A binder for this site on an SMI1/KNR4 family protein from Hyphomicrobiales has a mixed surface to cover. Aromatic rings, leucines and prolines lie among lysines, arginines and acids, so it has to bury greasy patches without stranding the charges beside them. Every structure and binding effect described here is a computer prediction, not a measurement.

The target: MDNYPENLKPPQDEWGGIDKTQFSQWWATVKAQFPTVPDNVAQYWLHEHWGRSPYRYMASRRYAFELMQWETLRLKEIRSTWDNFHPAQAGCIEQGRKLVTEEQFGQLYPTGVYMKAHKNFPAPIIVLDNRDGHLNVDYPPIWDVPACFALIEGHSRFSIASYLRSIGGLGHSVDVWLMKKNPH

The starting binder: GEFEKLLKIALKFFLEDLERLEKSYEESGDDSPKSRRMFEFMLQQIFFNFLDMVRFIVRFDKGEFDFDSDFP

This is the structural model for those sequences.
């Protein structure tokens, strides 16, 4: 894994929690290191999930981010670490089913409740266009990522969406941040 | 009460995730350093997911849940 400077890390409390009210202050100090990253992507990926994302080192590379409306069937093209990039997405679908349907939890979990009601993500997931396989060559991660659309951020949201899609419970389109390699 | 039921469900999910990860790792037959790093990362993510569920349950039990502030 690429070594990433600790001075760019958002401040965390003793539980590893992030004070969301401090995003603007943090972002002002580090934004120059992330020239291609939109504010919303920085807020909901880098600030909130710094310690969790194995892909955060990619934010300092020159990737472009485009907010897209994808047809819901295109979610079948996305591959996730959570089910070992399996094309059937069976692991993600089952995880989504648990989060949506299991007893009291399925009625109260905020992400599931939102997505059942609005038929879209509460915040767009981040999807890397790695169909040319560049990630393992140019910016190798700590494990192999296949040539595919690869999920970078939003695994719980993607799992819930995968389940809802499988039963006709999503809208015709969903919002994604499409992350694309800059040419050079 | 509801607190205990929610916690039992969160624990059930946690244990199921661990079992699935172990089975996937064993079935791969791959004990390479890359495969081991992926296993360790997934283990960490399962633990963080459990902590998120516990945080939700505690806040819900206290009546402190604010949809606008706690929504991802």
């Amino acid at each position: 894994m690429d070594n990433y400077p600790e001075n760019l890390k958002p401040p965390q409390d003793e539980w590893g929690g992030i004070d969301k009210t401090q995003f603007s202050q943090w972002w002002a100090t580090v934004k120059a290191q992330f020239p291609t990253v939109p504010d919303n992507v920085a807020q909901y990926w880098l600030h909130e999930h710094w310690g969790r994302s194995p892909y955060r080192y990619m934010a300092s590379r020159r990737y472009a981010f485009e907010l897209m409306q994808w047809e819901t069937l295109r979610l079948k093209e996305i591959r996730s670490t959570w089910d070992n990039f399996h094309p059937a997405q069976a692991g993600c679908i089952e995880q989504g089913r648990k989060l949506v349907t299991e007893e009291q939890f399925g009625q109260l979990y905020p992400t599931g409740v939102y997505m059942k009601a609005h038929k879209n993500f509460p915040a767009p997931i981040i999807v890397l266009d790695n169909r040319d396989g560049h990630l393992n060559v140019d910016y190798p991660p700590i494990w192999d990522v296949p040539a595919c659309f690869a999920l970078i951020e939003g695994h719980s949201r993607f799992s819930i969406a995968s389940y809802l899609r499988s039963i006709g419970g999503l809208g015709h389109s969903v919002d994604v941040w499409l992350m694309k390699k800059n040419p050079h | 009460g509801e607190f205990e039921k929610l916690l039992k469900i969160a624990l059930k999910f946690f244990l199921e995730d661990l079992e699935r990860l172990e089975k996937s790792y064993e079935e791969s037959g791959d004990d390479s350093p890359k495969s081991r790093r992926m296993f360790e990362f997934m283990l960490q993510q399962i633990f963080f997911n459990f902590l998120d569920m516990v945080r939700f349950i505690v806040r819900f039990d206290k009546g402190e849940f604010d949809f606008d502030s706690d929504f991802p």

This 72-residue minibinder meets the target with two helices and a C-terminal loop. Each mutant is built on, and compared with, the best design so far, which I call the template. Mutations always refer to the binder.

We begin in the loop with F71V, where the phenylalanine rests against the target's P110, Y114 and P122. The mutation is predicted to neither help nor hurt binding. Valine reaches the same residues, which suggests that this patch does not require an aromatic ring. The template stays as it is.

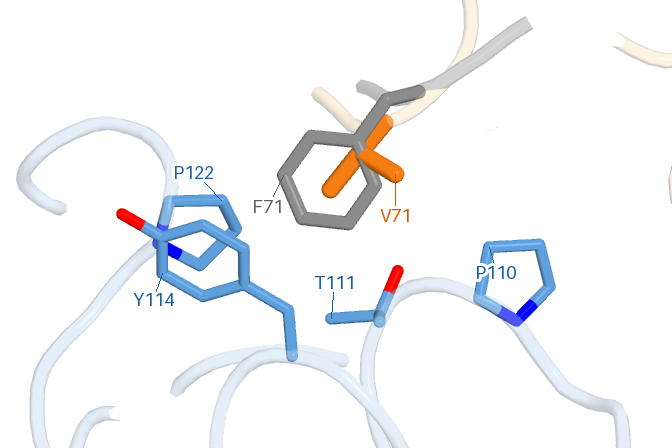
F71V beside target P110, Y114 and P122, with the old side chain in gray, the new one in orange and target residues in blue. In every panel, a dashed line is a polar contact in that particular model; a bond that most other predictions lack is treated as absent in the text.

F13Y/D52F changes both helices. F13 lies against the target's K98, E102 and F105, while D52 forms a salt bridge with the target's R52. This mutant is a weaker predicted binder than the template. No reliable bound arrangement emerges. The added hydroxyl or the lost salt bridge could be responsible, and the pair does not tell us which.

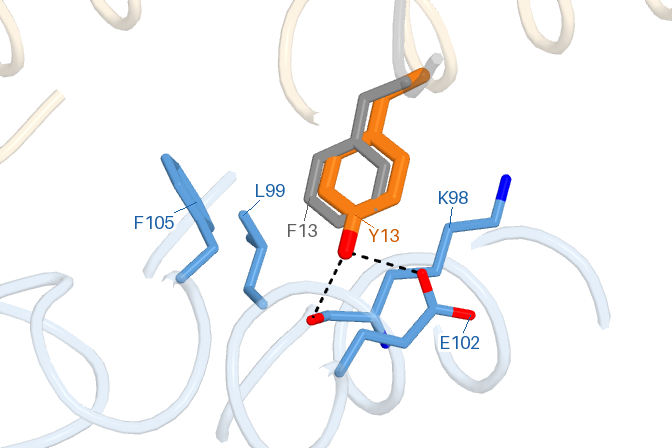
F13Y, with target K98, L99, E102 and F105.

F13Q changes only that first-helix phenylalanine, with its contacts to target K98, E102 and F105. The computed effect on binding is unfavorable. The mutant's position on the target is uncertain, but a flexible, polar amide is probably a poor substitute for a ring that covers F105 and the carbon stems of two charged side chains.

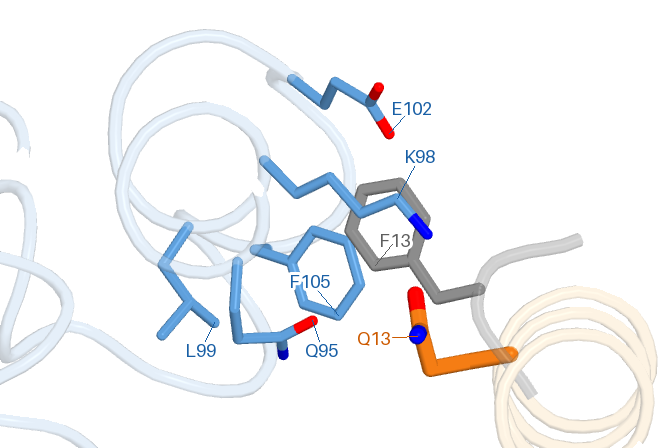
F13Q, with target Q95, K98, E102 and F105.

One helical turn along, D17H replaces an aspartate that pairs with the target's K98. Predicted engagement with the target likely fades. There is no dependable pose to inspect, though histidine is bulkier and mostly neutral, so it would not be expected to keep the salt bridge.

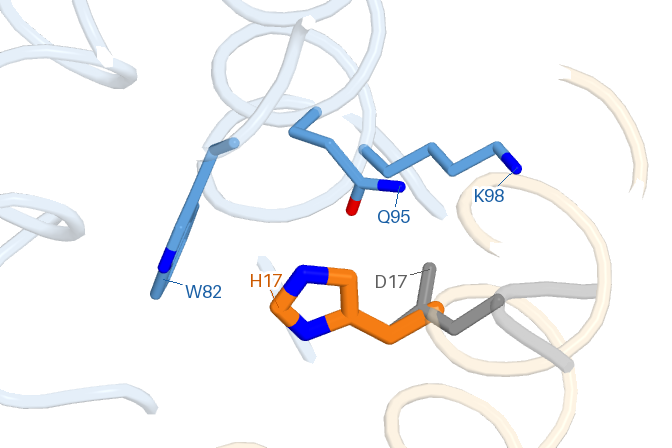
D17H, with target W82, Q95 and K98.

The same target lysine also forms a salt bridge with the binder's E16, which E16Q turns into an amide. Modelled binding is preserved. Glutamine hydrogen-bonds to K98, and D17 still supplies an acid nearby, so a neutral polar partner seems to be enough here. With no gain, the template keeps E16.

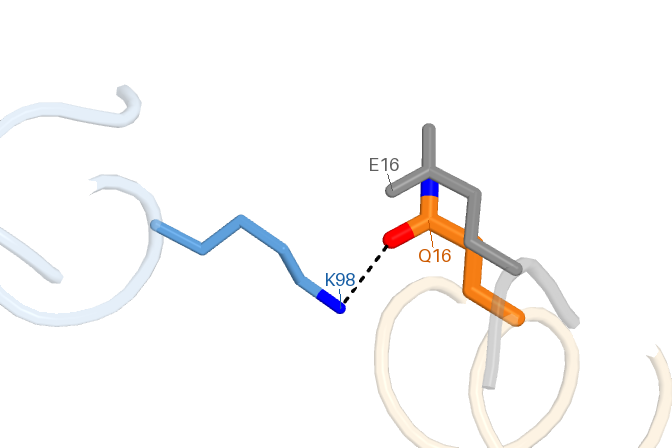
E16Q, with target K98.

L6M alters a leucine near the start of the first helix that touches the target's Q104, F105 and L108. It makes no clear difference to predicted binding. Of these, methionine retains only L108, while the binder's R20 and R55 pick up contacts with target W82 and W15. Losses and gains may cancel, and L6 stays.

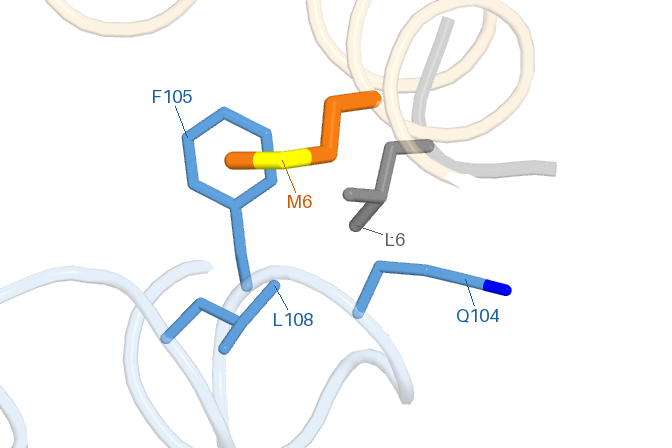
L6M, with target Q104, F105 and L108.

L6K/E16K puts lysines at both of those positions, the leucine against target Q104, F105 and L108 and the glutamate paired with K98. The mutant is predicted to bind far more weakly than the template. It finds no convincing pose. One lysine would sit against a greasy patch and the other would face a like charge, and either could contribute.

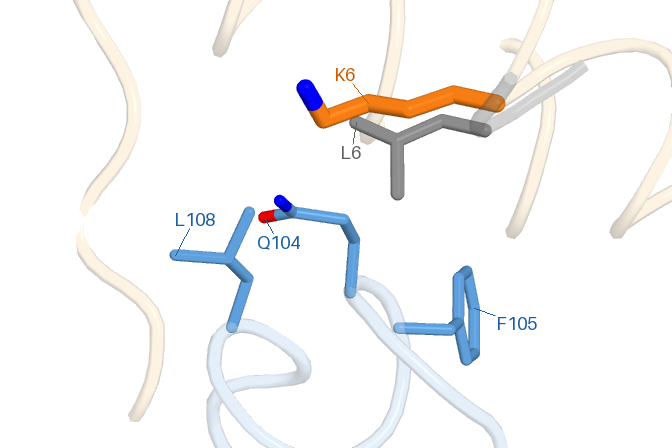
L6K, laid onto the earlier design's pose, with target Q104, F105 and L108.

On the second helix, M42R replaces a methionine that leans on the target's T81 and W82. The computed effect on binding is negligible. Arginine only grazes T81, W82 and N84, and the binder's R20 loses its hydrogen bond to the W82 backbone and comes close to the like-charged K98. The contacts do not explain why this is tolerated. The template is unchanged.

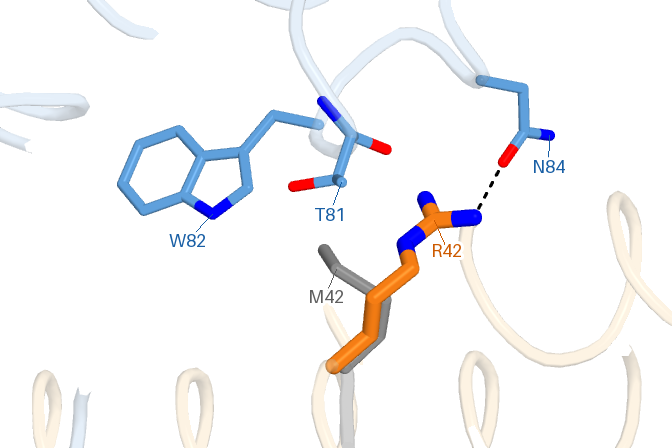
M42R, with target T81, W82 and N84.

K34H concerns a lysine that lies along the target's W143 and makes a salt bridge with D144. Engagement likely weakens, according to the prediction. The mutant cannot be placed with confidence. Lysine offers a long carbon chain to the tryptophan and a positive tip to the aspartate, and a short, mostly neutral histidine probably cannot do both jobs.

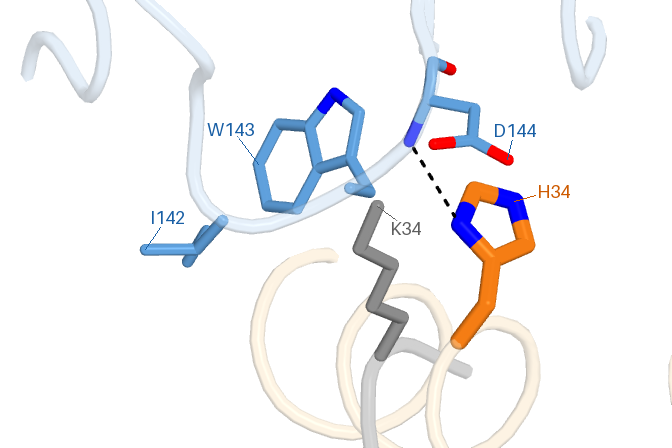
K34H, with target I142, W143 and D144.

F71L returns to the loop phenylalanine on target P110, Y114 and P122. Predicted binding is improved. Leucine keeps those contacts, its backbone hydrogen-bonds to the target's K20, and the binder's P72 now reaches the target's R157. Since valine merely matched phenylalanine, leucine's particular length and shape may be what lets the loop settle. This mutant becomes the template.

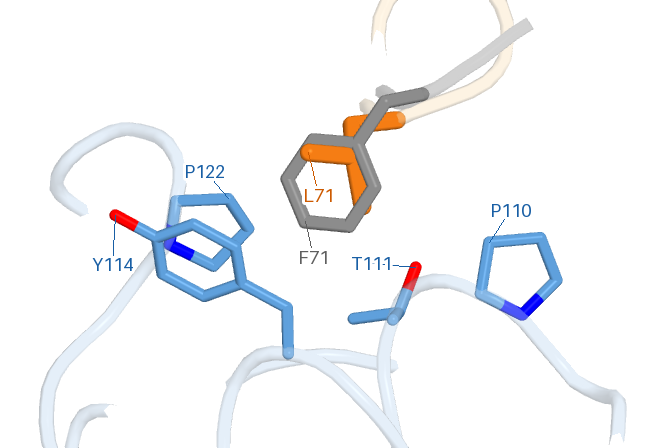
F71L, with target P110, T111, Y114 and P122.

D52E lengthens by one carbon the acid that pairs with the target's R52. The mutation is predicted to hurt binding. Glutamate makes only glancing contact with the arginine, which gains a hydrogen bond from the binder's N49. The charge is unchanged, so the salt bridge apparently depends on aspartate's shorter reach.

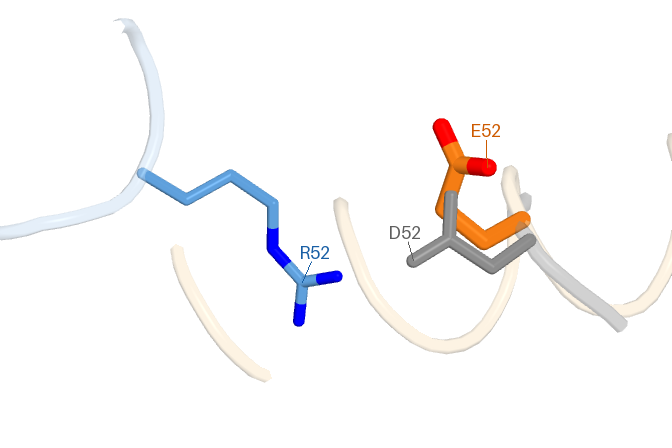
D52E, with target R52.

F56S swaps a ring for a small hydroxyl side chain where, in this template, the binder covers target F105, L108 and P110. The mutant is a much weaker predicted binder. Serine holds no lasting contact with the target, and the binder's P72 loses its contacts with P122 and R157. Uncovering a hydrophobic patch is the likely cost, and the disturbance appears to spread to the loop.

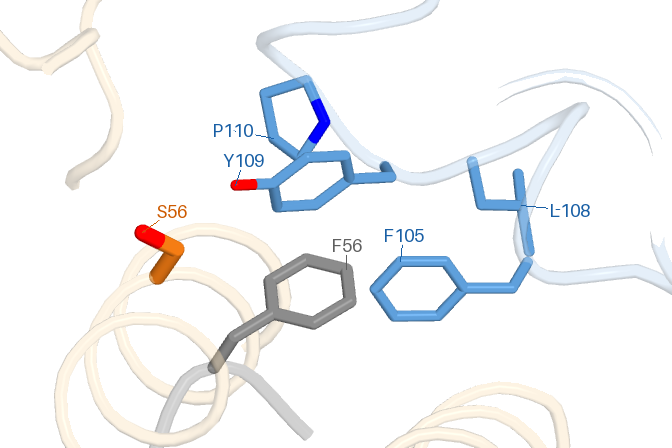
F56S, with target F105, L108, Y109 and P110.

M53Y replaces a nearby methionine whose only target contact is F105. The computed effect on binding is strongly favorable. Tyrosine packs against L99, F105 and Y109 and hydrogen-bonds to Q95, while the binder's D17 gains a contact with W82. The ring seems to fill a hydrophobic space that methionine left partly empty, with a polar partner in reach of its hydroxyl. The template now carries M53Y along with F71L.

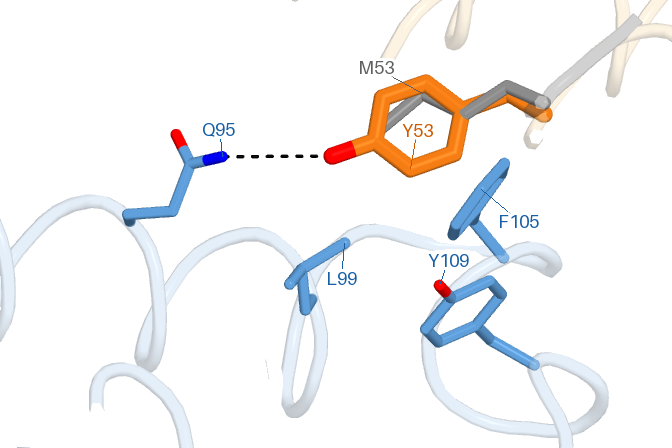
M53Y, with target Q95, L99, F105 and Y109.

K5Q neutralizes a lysine that, in the new template, pairs with the target's E103 and touches Q104. Modelled engagement likely remains steady. Glutamine keeps the Q104 contact without the salt bridge, which suggests that this ion pair near the end of the helix adds little. The template retains K5.

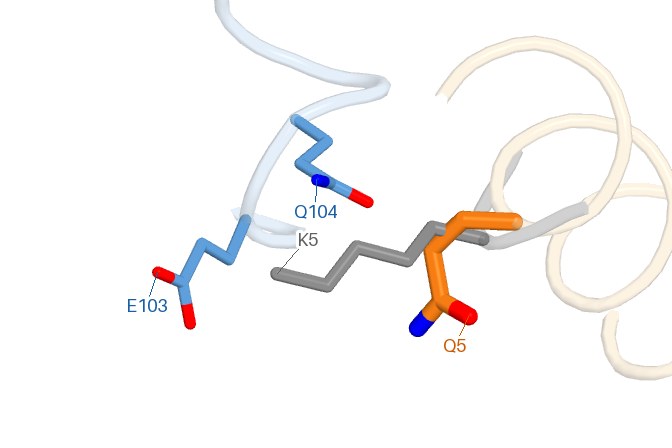
K5Q, with target E103 and Q104.

E16R reverses the charge of the glutamate paired with the target's K98. Predicted binding is severely impaired. No trustworthy pose results, but repulsion from K98 would fit every mutant at this position: neutral glutamine is tolerated, whereas arginine alone and lysine alongside L6K both fare badly.

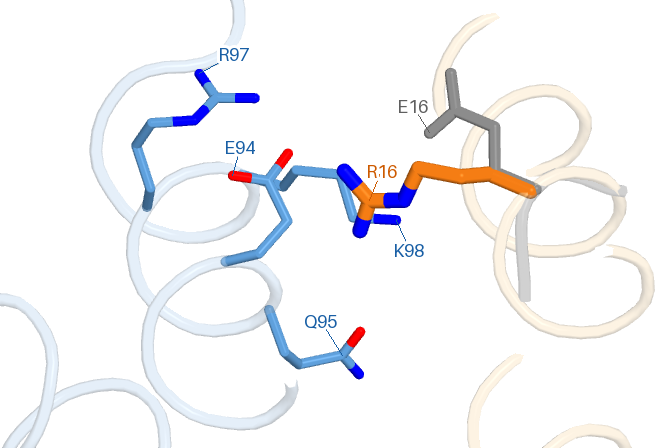
E16R, laid onto the earlier design's pose, with target E94, Q95, R97 and K98.

M42V/F56M changes two residues on the second helix. M42 sits on the target's T81 and W82, and F56 at this stage contacts L108, Y109 and P110. Together the mutations are predicted to help binding. Valine keeps T81 and W82, methionine covers F105, L108 and Y109, and the binder's F65 gains L108, although Q45 loses a hydrogen bond to the target backbone. Smaller side chains that remain hydrophobic may let the helix seat better, but neither can be credited alone. Both join the template.

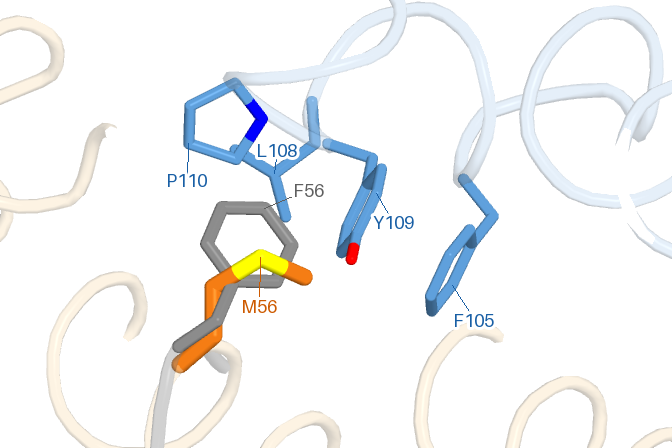
F56M, with target F105, L108, Y109 and P110.

D17S shortens and neutralizes the aspartate that now touches the target's W82 as well as pairing with K98. This mutant is a far weaker predicted binder than the template. It has no well-defined place on the target. Serine and histidine both give up the negative charge, so the salt bridge is the likeliest common loss.

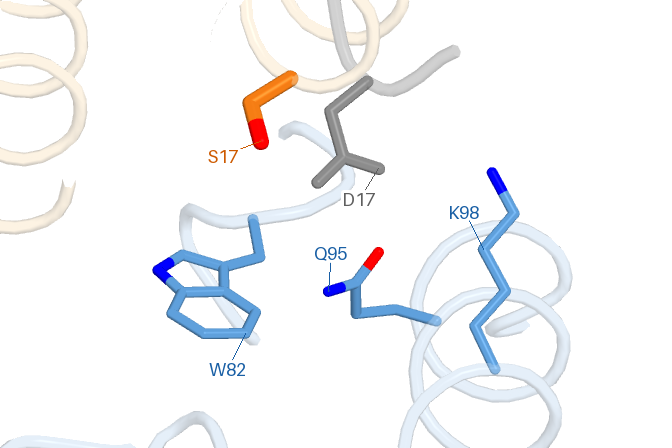
D17S, with target W82, Q95 and K98.

The best design overall is therefore M42V/M53Y/F56M/F71L, with a confidently modelled interface and far better predicted binding than the starting binder.

Its sequence: GEFEKLLKIALKFFLEDLERLEKSYEESGDDSPKSRRMFEFVLQQIFFNFLDYVRMIVRFDKGEFDFDSDLP

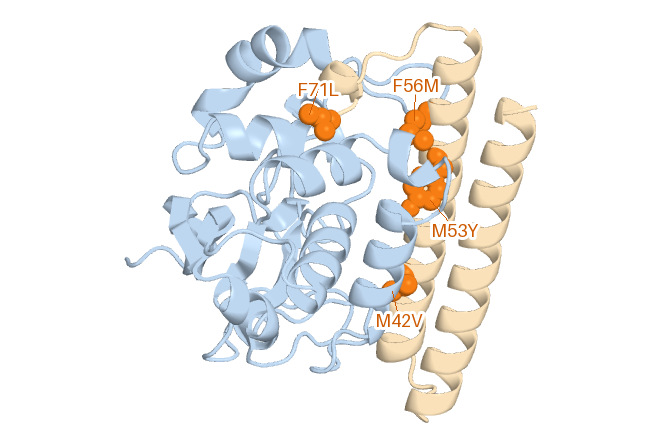
The final complex, with the target in pale blue, the binder in pale orange and the side chains that differ from the start as orange spheres.

For this target, the predictions favor thorough hydrophobic cover of the patch around its L99, F105, L108 and Y109. That means phenylalanine at binder position 13, tyrosine at 53, where the hydroxyl can reach the target's Q95, and a sizeable nonpolar residue at 56. Methionine serves there in combination with valine at 42. Leucine or methionine suits position 6, and leucine is preferred at 71, against the target's P110, Y114 and P122.

Around that core, the predictions favor specific charge pairs: aspartate at binder position 17 for the target's K98, aspartate at 52 for its R52, and lysine at 34 for its W143 and D144. Position 16 can be acidic or a neutral amide, and position 5 can do without its charge. The changes to avoid are a positive charge at 16, glutamine at 13, serine at 56, loss of the charge at 17 or 34, and a longer acid at 52.